# Designing a minibinder against a Dielma fastidiosa MmcQ/YjbR protein

The target is a putative DNA-binding protein of the MmcQ/YjbR family from Dielma fastidiosa, possibly one domain of the full protein.

Target sequence: MSNLINSIFKNKKVNLSKLEPFGFVLTETGYVFNQNLKDCELKLIIWISMSGELSAKVLDDYSEEPYTLHLTEGAAGSFVGNVKSQYEEILLSLAEQCYEPDVFHMSQALEVIEHVHNTYGDELEFLWKKSKSAVWRRKDNNKWYGVMLSITKRQLGLDGDDLIEIIDLRIQPEELESLADHQYYFPGYHMNKKHWLTIILDDSINLDEIKQRIAVSYQLASLK

The starting binder has 64 residues: MKKLTKKQMQQLAEYLKKKGYKTYDQITLKDAKKVLGNLSEEVLESMLMQFATLAQEEYGDEVQ

Folding the sequences together gives this model.
Amino acid sequence: MSNLINSIFKNKKVNLSKLEPFGFVLTETGYVFNQNLKDCELKLIIWISMSGELSAKVLDDYSEEPYTLHLTEGAAGSFVGNVKSQYEEILLSLAEQCYEPDVFHMSQALEVIEHVHNTYGDELEFLWKKSKSAVWRRKDNNKWYGVMLSITKRQLGLDGDDLIEIIDLRIQPEELESLADHQYYFPGYHMNKKHWLTIILDDSINLDEIKQRIAVSYQLASLK
Amino acid sequence: MKKLTKKQMQQLAEYLKKKGYKTYDQITLKDAKKVLGNLSEEVLESMLMQFATLAQEEYGDEVQ
Repeated sequence: MSNLINSIFKNKKVNLSKLEPFGFVLTETGYVFNQNLKDCELKLIIWISMSGELSAKVLDDYSEEPYTLHLTEGAAGSFVGNVKSQYEEILLSLAEQCYEPDVFHMSQALEVIEHVHNTYGDELEFLWKKSKSAVWRRKDNNKWYGVMLSITKRQLGLDGDDLIEIIDLRIQPEELESLADHQYYFPGYHMNKKHWLTIILDDSINLDEIKQRIAVSYQLASLK
Repeated sequence: MKKLTKKQMQQLAEYLKKKGYKTYDQITLKDAKKVLGNLSEEVLESMLMQFATLAQEEYGDEVQ
């Protein structure tokens, strides 16, 4: 149960204003959603607190007591599968309709996102479901000028499994060749390593320099 | 990390044209798996990003 909820809602944040249109009712302790499950005399109750904590339980429709048979591994078969399928379907619908991507949390990453919004009027686009990759593209030609990712240090060739947040930016190949040091400036992660630069958004490079690099990348995305 | 080949790039571009996509970066991991085979999602994502940026450099933004 918790593994399914964690899987569905990982890297997402609830937009509370969308909960009532979905069918939640505001109470003293947060938002509550009720739905009867089809063909099984059970109902699903979902609670979401004002801080965004989610809890889901299946209850006996008649007695309203917690019904735990759906949690036992020994209750295999079409009934359990039907209950699990409906449970998952409702949670997926909730995530789709009421949750927004919430992948980037490092302070410098948030400052970069704010800068791009304020300067270019652009929002991150998450291109794939479950991807930790998001892009900015120019409105006039749809070319990418920035890619943000949440990855492990190991994925960038560094020691450790700590999560880091990075930005990929366009760069002239000649400048990349002289600039890349595998400490502050890296050849582009997941990108063409001749035309893209990676920077870790951990304050090791000051924000003003990153802003300038974004401006260069934006301009390079206009060429051709 | 594996480099996207010219053949793989042509296969992806033809797939997008056949599917009626407007831009090369609309491709999904499911699409890439169908074209490139059974690779890990990390490798497929890398190849998608290489494709999206290389196709834009080679062909422009829009699928012809």

The site is formed mostly by target loops and strands. It includes the aromatic residues W128, W144, H190 and W196, nonpolar L149 and M191, and positively charged R137, K143 and R170. The binder approaches it mainly through its third helix and its loops.

All structures and binding effects here are model predictions, and experiments might show otherwise. Each variant is compared with the baseline, the best design up to that point.

## Around the target's W128 and R170

L48W is predicted to be damaging. In the binder's third helix, L48 rests against the target's W128. With tryptophan there, no reliable binding arrangement emerges, so the larger ring may be hard to accommodate, although its contacts cannot be judged.

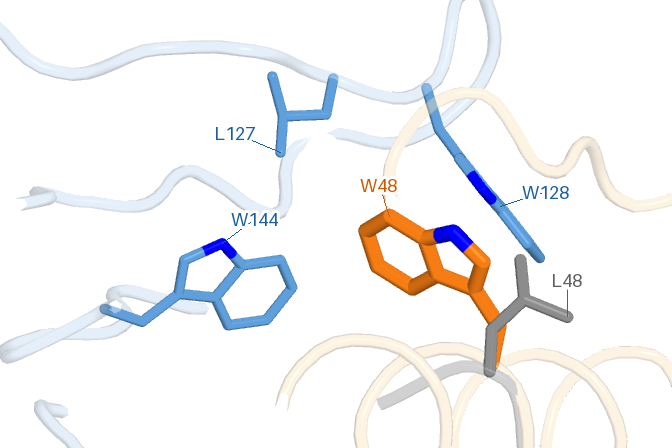
L48W beside the target's L127, W128 and W144, with the old side chain gray, the new one orange and target residues blue. Each close-up shows one of several predicted models, with close polar atoms joined by dashes; only those that persist from model to model count as bonds in the text.

Q56R lowers predicted affinity. The binder's Q56, on the same helix, hydrogen-bonds to the target's R170. The variant's placement is uncertain, but repulsion between two arginines is a plausible cause.

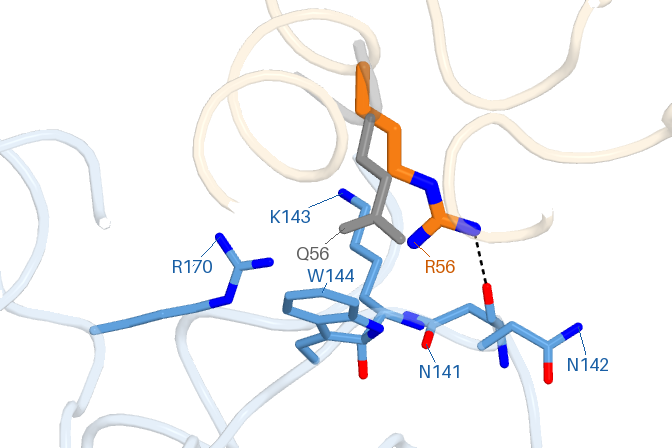
Q56R with the target's K143, W144 and R170.

I27S is predicted to destabilize the complex. The binder's I27, in a loop, only grazes the target's W128, and the serine variant cannot be positioned with confidence. So slight a contact does not explain the loss.

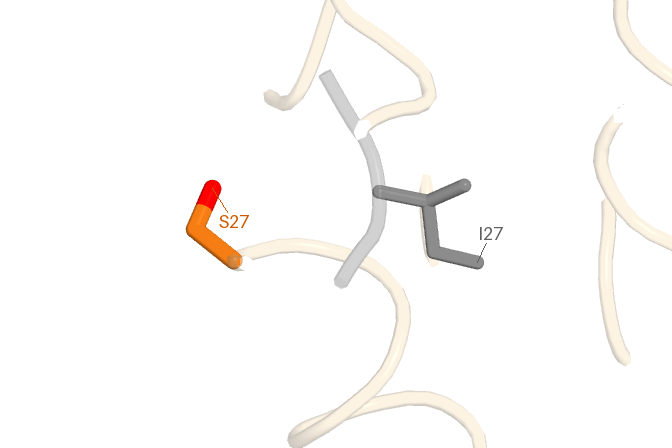
I27S laid onto the earlier design's pose, with no target residue close enough to draw.

## The target's N142–W144 loop and nearby aromatic residues

D61A is predicted to be strongly advantageous and becomes the baseline. In the binder's tail, D61 lies against the target's K143, whereas alanine reaches both N142 and K143. Binder T23 also gains contact with N142, while binder Q56 meets K143 and hydrogen-bonds to the W144 backbone. A small, neutral side chain may let this whole region settle closer.

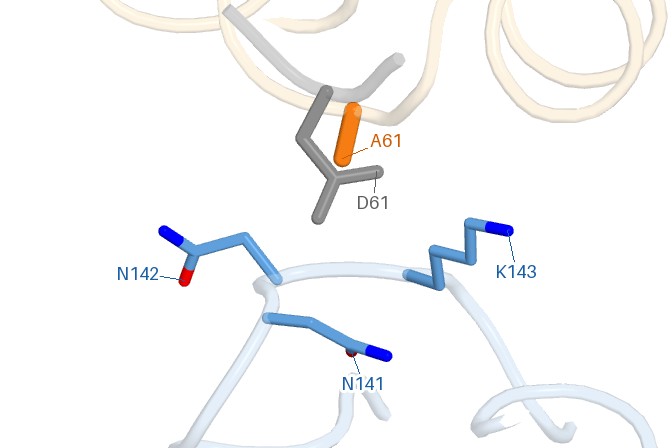
D61A with the target's N141, N142 and K143.

With T53S, predicted affinity is lower. The binder's T53, in the third helix, touches the target's W144, M191 and W196. Serine, one methyl group smaller, loses W196, and binder M49 loses the target's L149, suggesting looser nonpolar packing.

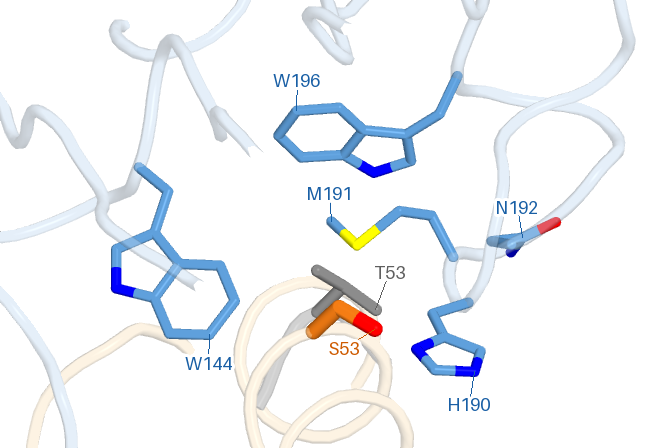
T53S with the target's W144, M191 and W196.

E45M/G60E is predicted to be severely damaging. Methionine keeps binder E45's contact with the target's W128 but cannot make its hydrogen bonds to S131 and S133. In the tail, where G60 only brushed the target's K143, glutamate forms a salt bridge with it, yet binder A61 loses both N142 and K143. Either substitution could be responsible.

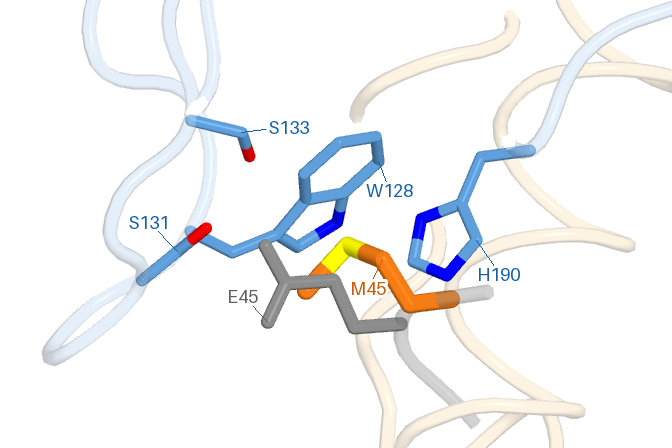
E45M with the target's W128, S131 and S133.

Q56F is predicted to destabilize the complex greatly. The ring lies against the target's N142, K143 and W144, but glutamine's hydrogen bonds to R170 and the W144 backbone disappear, as does binder A61's contact with K143. Nonpolar surface seems a poor replacement for an amide that can both donate and accept hydrogen bonds.

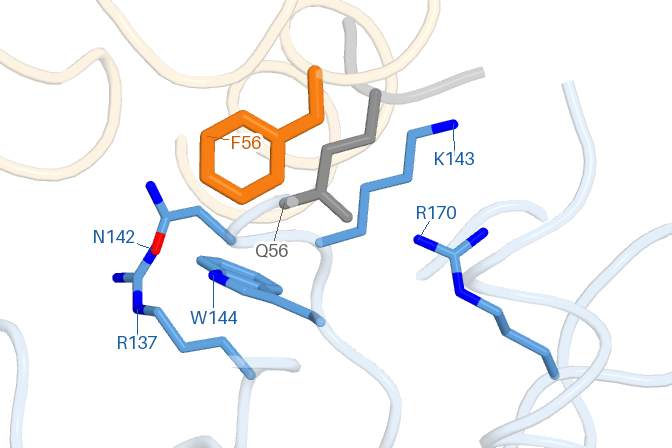
Q56F with the target's N142, K143, W144 and R170.

D25W is predicted to be tolerated, with little change, and the baseline stays. In a binder loop, D25 forms a salt bridge with the target's R137, hydrogen-bonds to W144 and touches L127. Tryptophan gives up the polar bonds but lies against all three residues. Its broad surface may offset that loss and several contacts shed elsewhere.

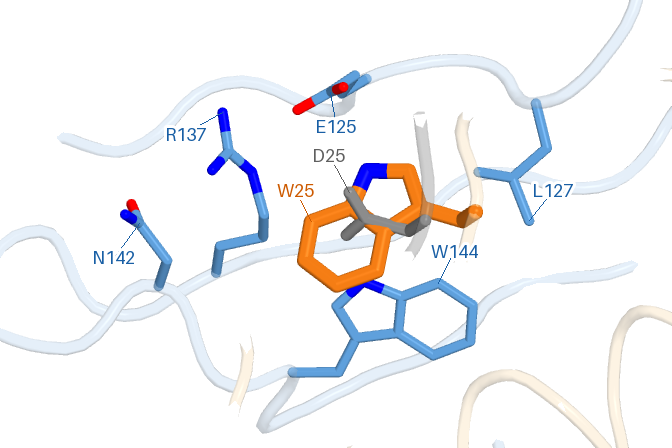
D25W with the target's L127, R137 and W144.

Predicted affinity is much lower for A52S/A61I. Serine in the binder's third helix still touches the target's W144, as alanine did, but I61 has no lasting contact in place of N142 and K143. Binder D25 also loses W144 and sits near the target's like-charged E125. Bulk at 61 may be disruptive, though the two substitutions are not separated.

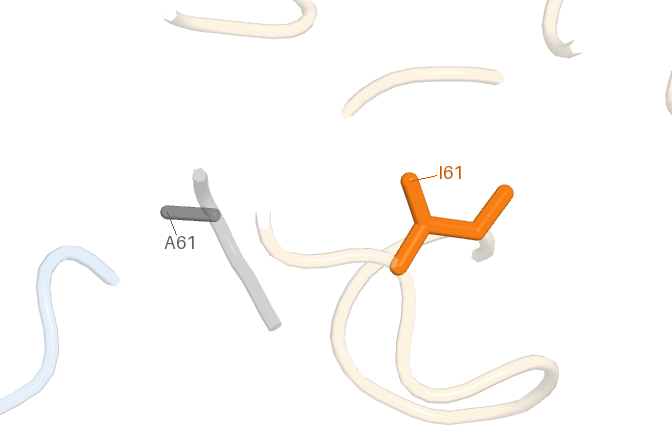
A61I, with the old binder laid onto the new pose and no target residue close enough to draw.

A61E is predicted to be highly damaging. The binder shifts, and residue 61 leaves the target's N142 and K143 for K224. Binder D25 exchanges its salt bridge with the target's R137 for one with R170. Evidently a nearby lysine does not guarantee that an acidic residue will fit.

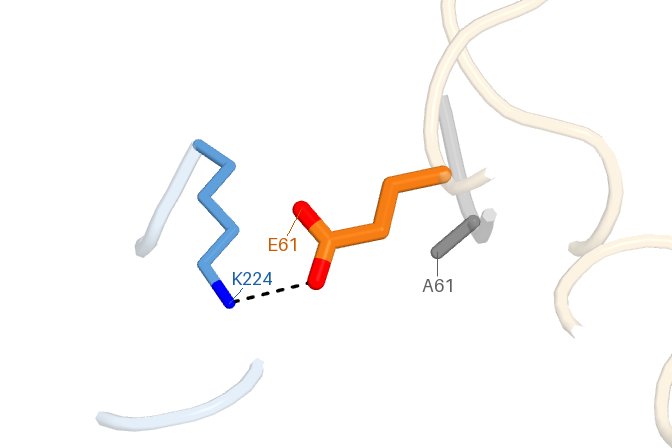
A61E with the target's K224, the old binder laid onto the new pose.

A61Q also lowers predicted affinity. Glutamine moves from the target's N142 and K143 to N141, hydrogen-bonding to its backbone, while binder Q56 loses its hold on W144. Since glutamine is neutral, size probably matters at 61 apart from charge.

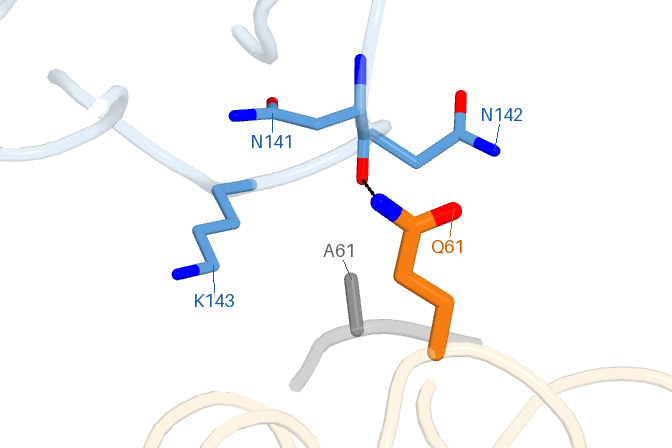
A61Q with the target's N141, N142 and K143.

## The edges of the site

E62Y is predicted to stabilize the complex and is carried forward. The binder's E62, in the tail, hydrogen-bonds to the target's N142. Tyrosine keeps a hydrogen bond there and adds packing against N141 and N142, although binder T23 loses N142. The gain may come from adding surface while retaining a polar group.

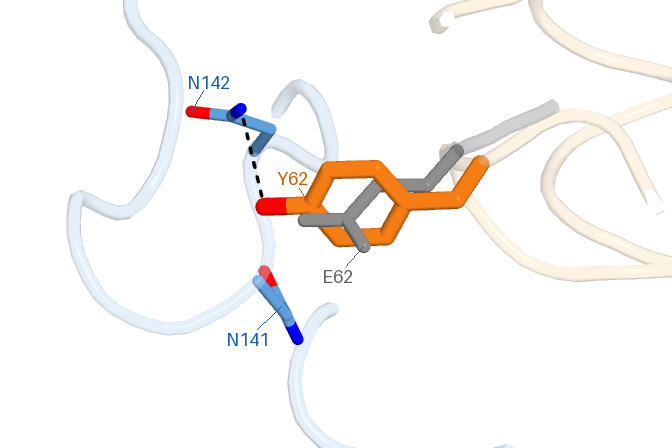
E62Y with the target's N141 and N142.

E42D/E57V sharply reduces predicted affinity. On the binder's third helix, E42 hydrogen-bonds to the target's Q155, and E57 to N192 and K224 while touching H195. The variant binds in a different arrangement, with D42 forming salt bridges to the target's K143 and K224, and V57 against K130. The glutamates may help orient the helix, but their separate roles are unresolved.

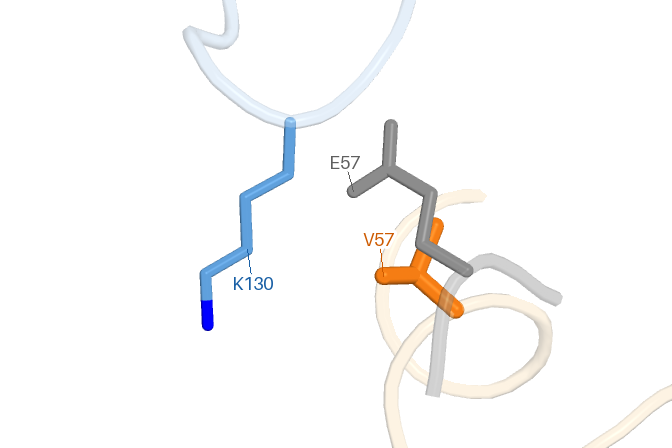
E57V with the target's K130, the old binder laid onto the new pose.

With T23L, predicted affinity is higher, and this variant becomes the baseline. Threonine in this binder loop scarcely reaches the target's N142, whereas the longer leucine rests against it. Binder S46 gains a hydrogen bond to the target's H190. These gains apparently outweigh lost packing of binder M49 on the target's W144 and binder Y62 on N142.

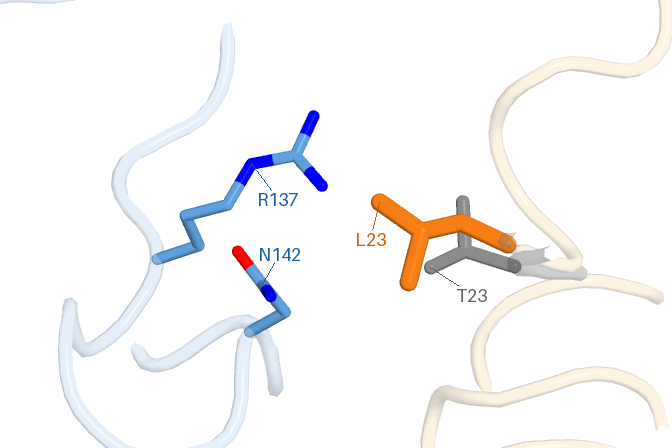
T23L with the target's R137 and N142.

## Along the third helix and its neighboring loop

E45F/Q56Y is predicted to destabilize the complex severely. Binder F45 covers the target's W128, S131 and S133 but loses glutamate's hydrogen bonds to the serines. Binder Y56 touches and hydrogen-bonds to the target's W144, but lacks glutamine's links to R170 and K143. Both substitutions remove polar interactions, so the loss cannot be assigned to just one.

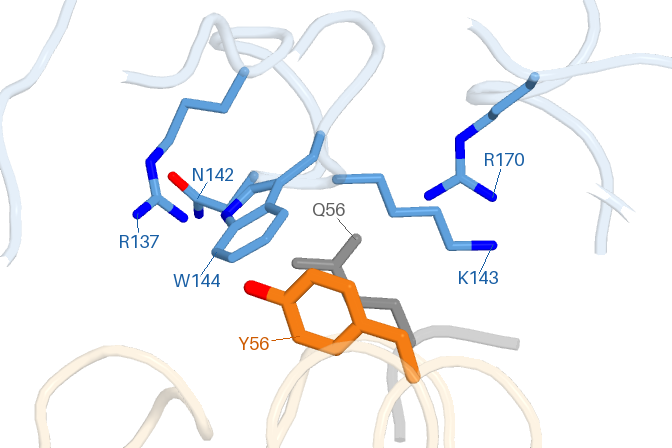
Q56Y with the target's K143, W144 and R170.

I27P/E42Q is predicted to be very damaging. In this baseline, the backbone of binder I27 hydrogen-bonds to the target's W128, while proline, which has no backbone NH and restricts the loop, makes only glancing contact. Binder Q42 loses glutamate's hydrogen bond to the target's Q155, and binder D25 loses its bonds to R137 and W144. The loop seems to rearrange, though either substitution may contribute.

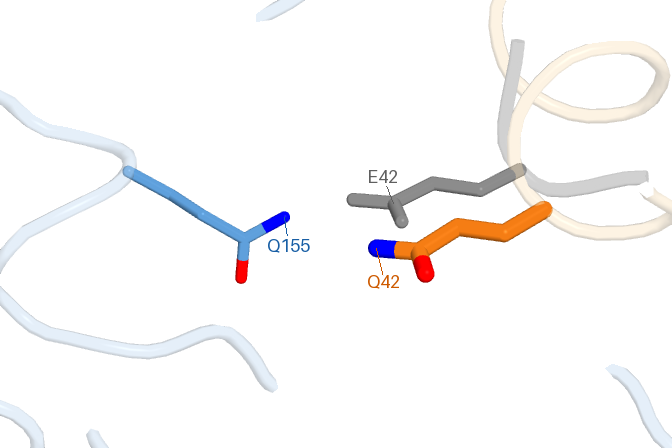
E42Q with the target's Q155.

For Q56M, predicted affinity is lower. Methionine resembles glutamine in size and keeps contact with the target's K143 and W144, but loses the hydrogen bonds to R170 and the W144 backbone. This is the clearest sign that the amide itself matters.

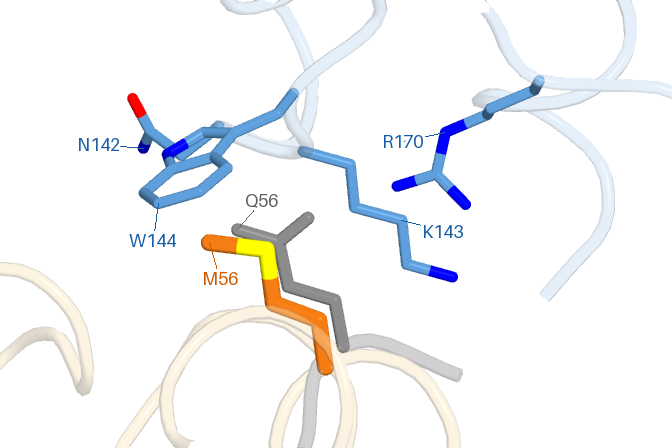
Q56M with the target's K143, W144 and R170.

A52V/T53S is predicted to be advantageous and is kept. Binder V52 meets the target's W144 with a larger side chain than alanine's. Binder S53 gives up threonine's contact with W144, retains M191 and W196, and hydrogen-bonds to the N192 backbone. T53S alone was predicted to be damaging on an earlier baseline, so its effect seems to depend on context. Valine may fill space that serine frees, but A52V is untested alone.

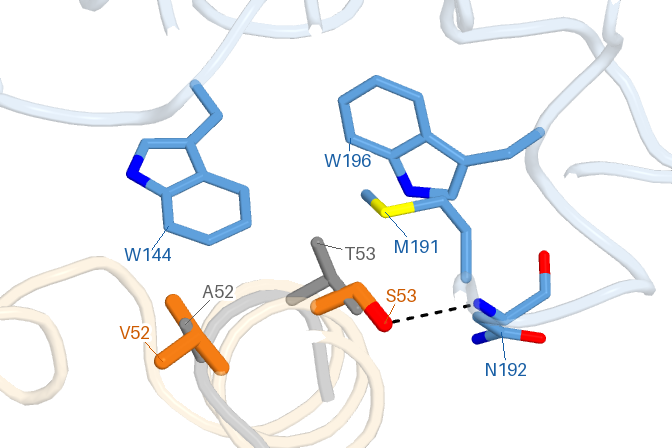
A52V/T53S with the target's W144, M191, N192 and W196.

## What the target wants from a binder

The best design carries T23L/A52V/T53S/D61A/E62Y. Its predicted affinity is much higher than the starting binder's, and its interface is modelled with confidence.

Final sequence: MKKLTKKQMQQLAEYLKKKGYKLYDQITLKDAKKVLGNLSEEVLESMLMQFVSLAQEEYGAYVQ

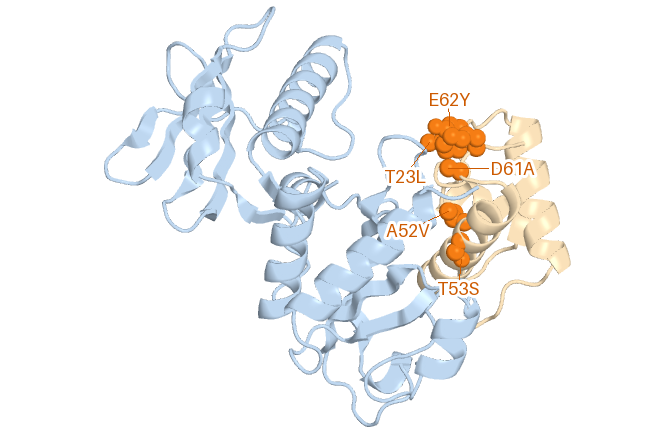
The final complex, with the target pale blue, the binder pale orange and side chains that differ from the start as orange spheres.

The predictions favor a third helix with moderately sized side chains at its center: binder L48 and M49 against the target's W128, with M49 also reaching L149, H190 and M191, and the V52/S53 pair spanning W144, M191 and W196. Around them, they favor polar partners, most clearly binder Q56 for the target's R170 and W144 backbone. Binder glutamates 42, 45 and 57 also appear worth keeping for the target's Q155, S131/S133 and R170/H195, respectively, although they were changed only in paired substitutions.

At the target's N141–K143 loop, the predictions favor a small alanine at binder position 61, with leucine at 23 and tyrosine at 62 beside N142. Binder position 25 accepts either aspartate or tryptophan, while 27 is best left as isoleucine. They disfavor tryptophan at 48, larger or acidic residues at 61, arginine or nonpolar replacements at 56, and serine at 53 without the accompanying changes.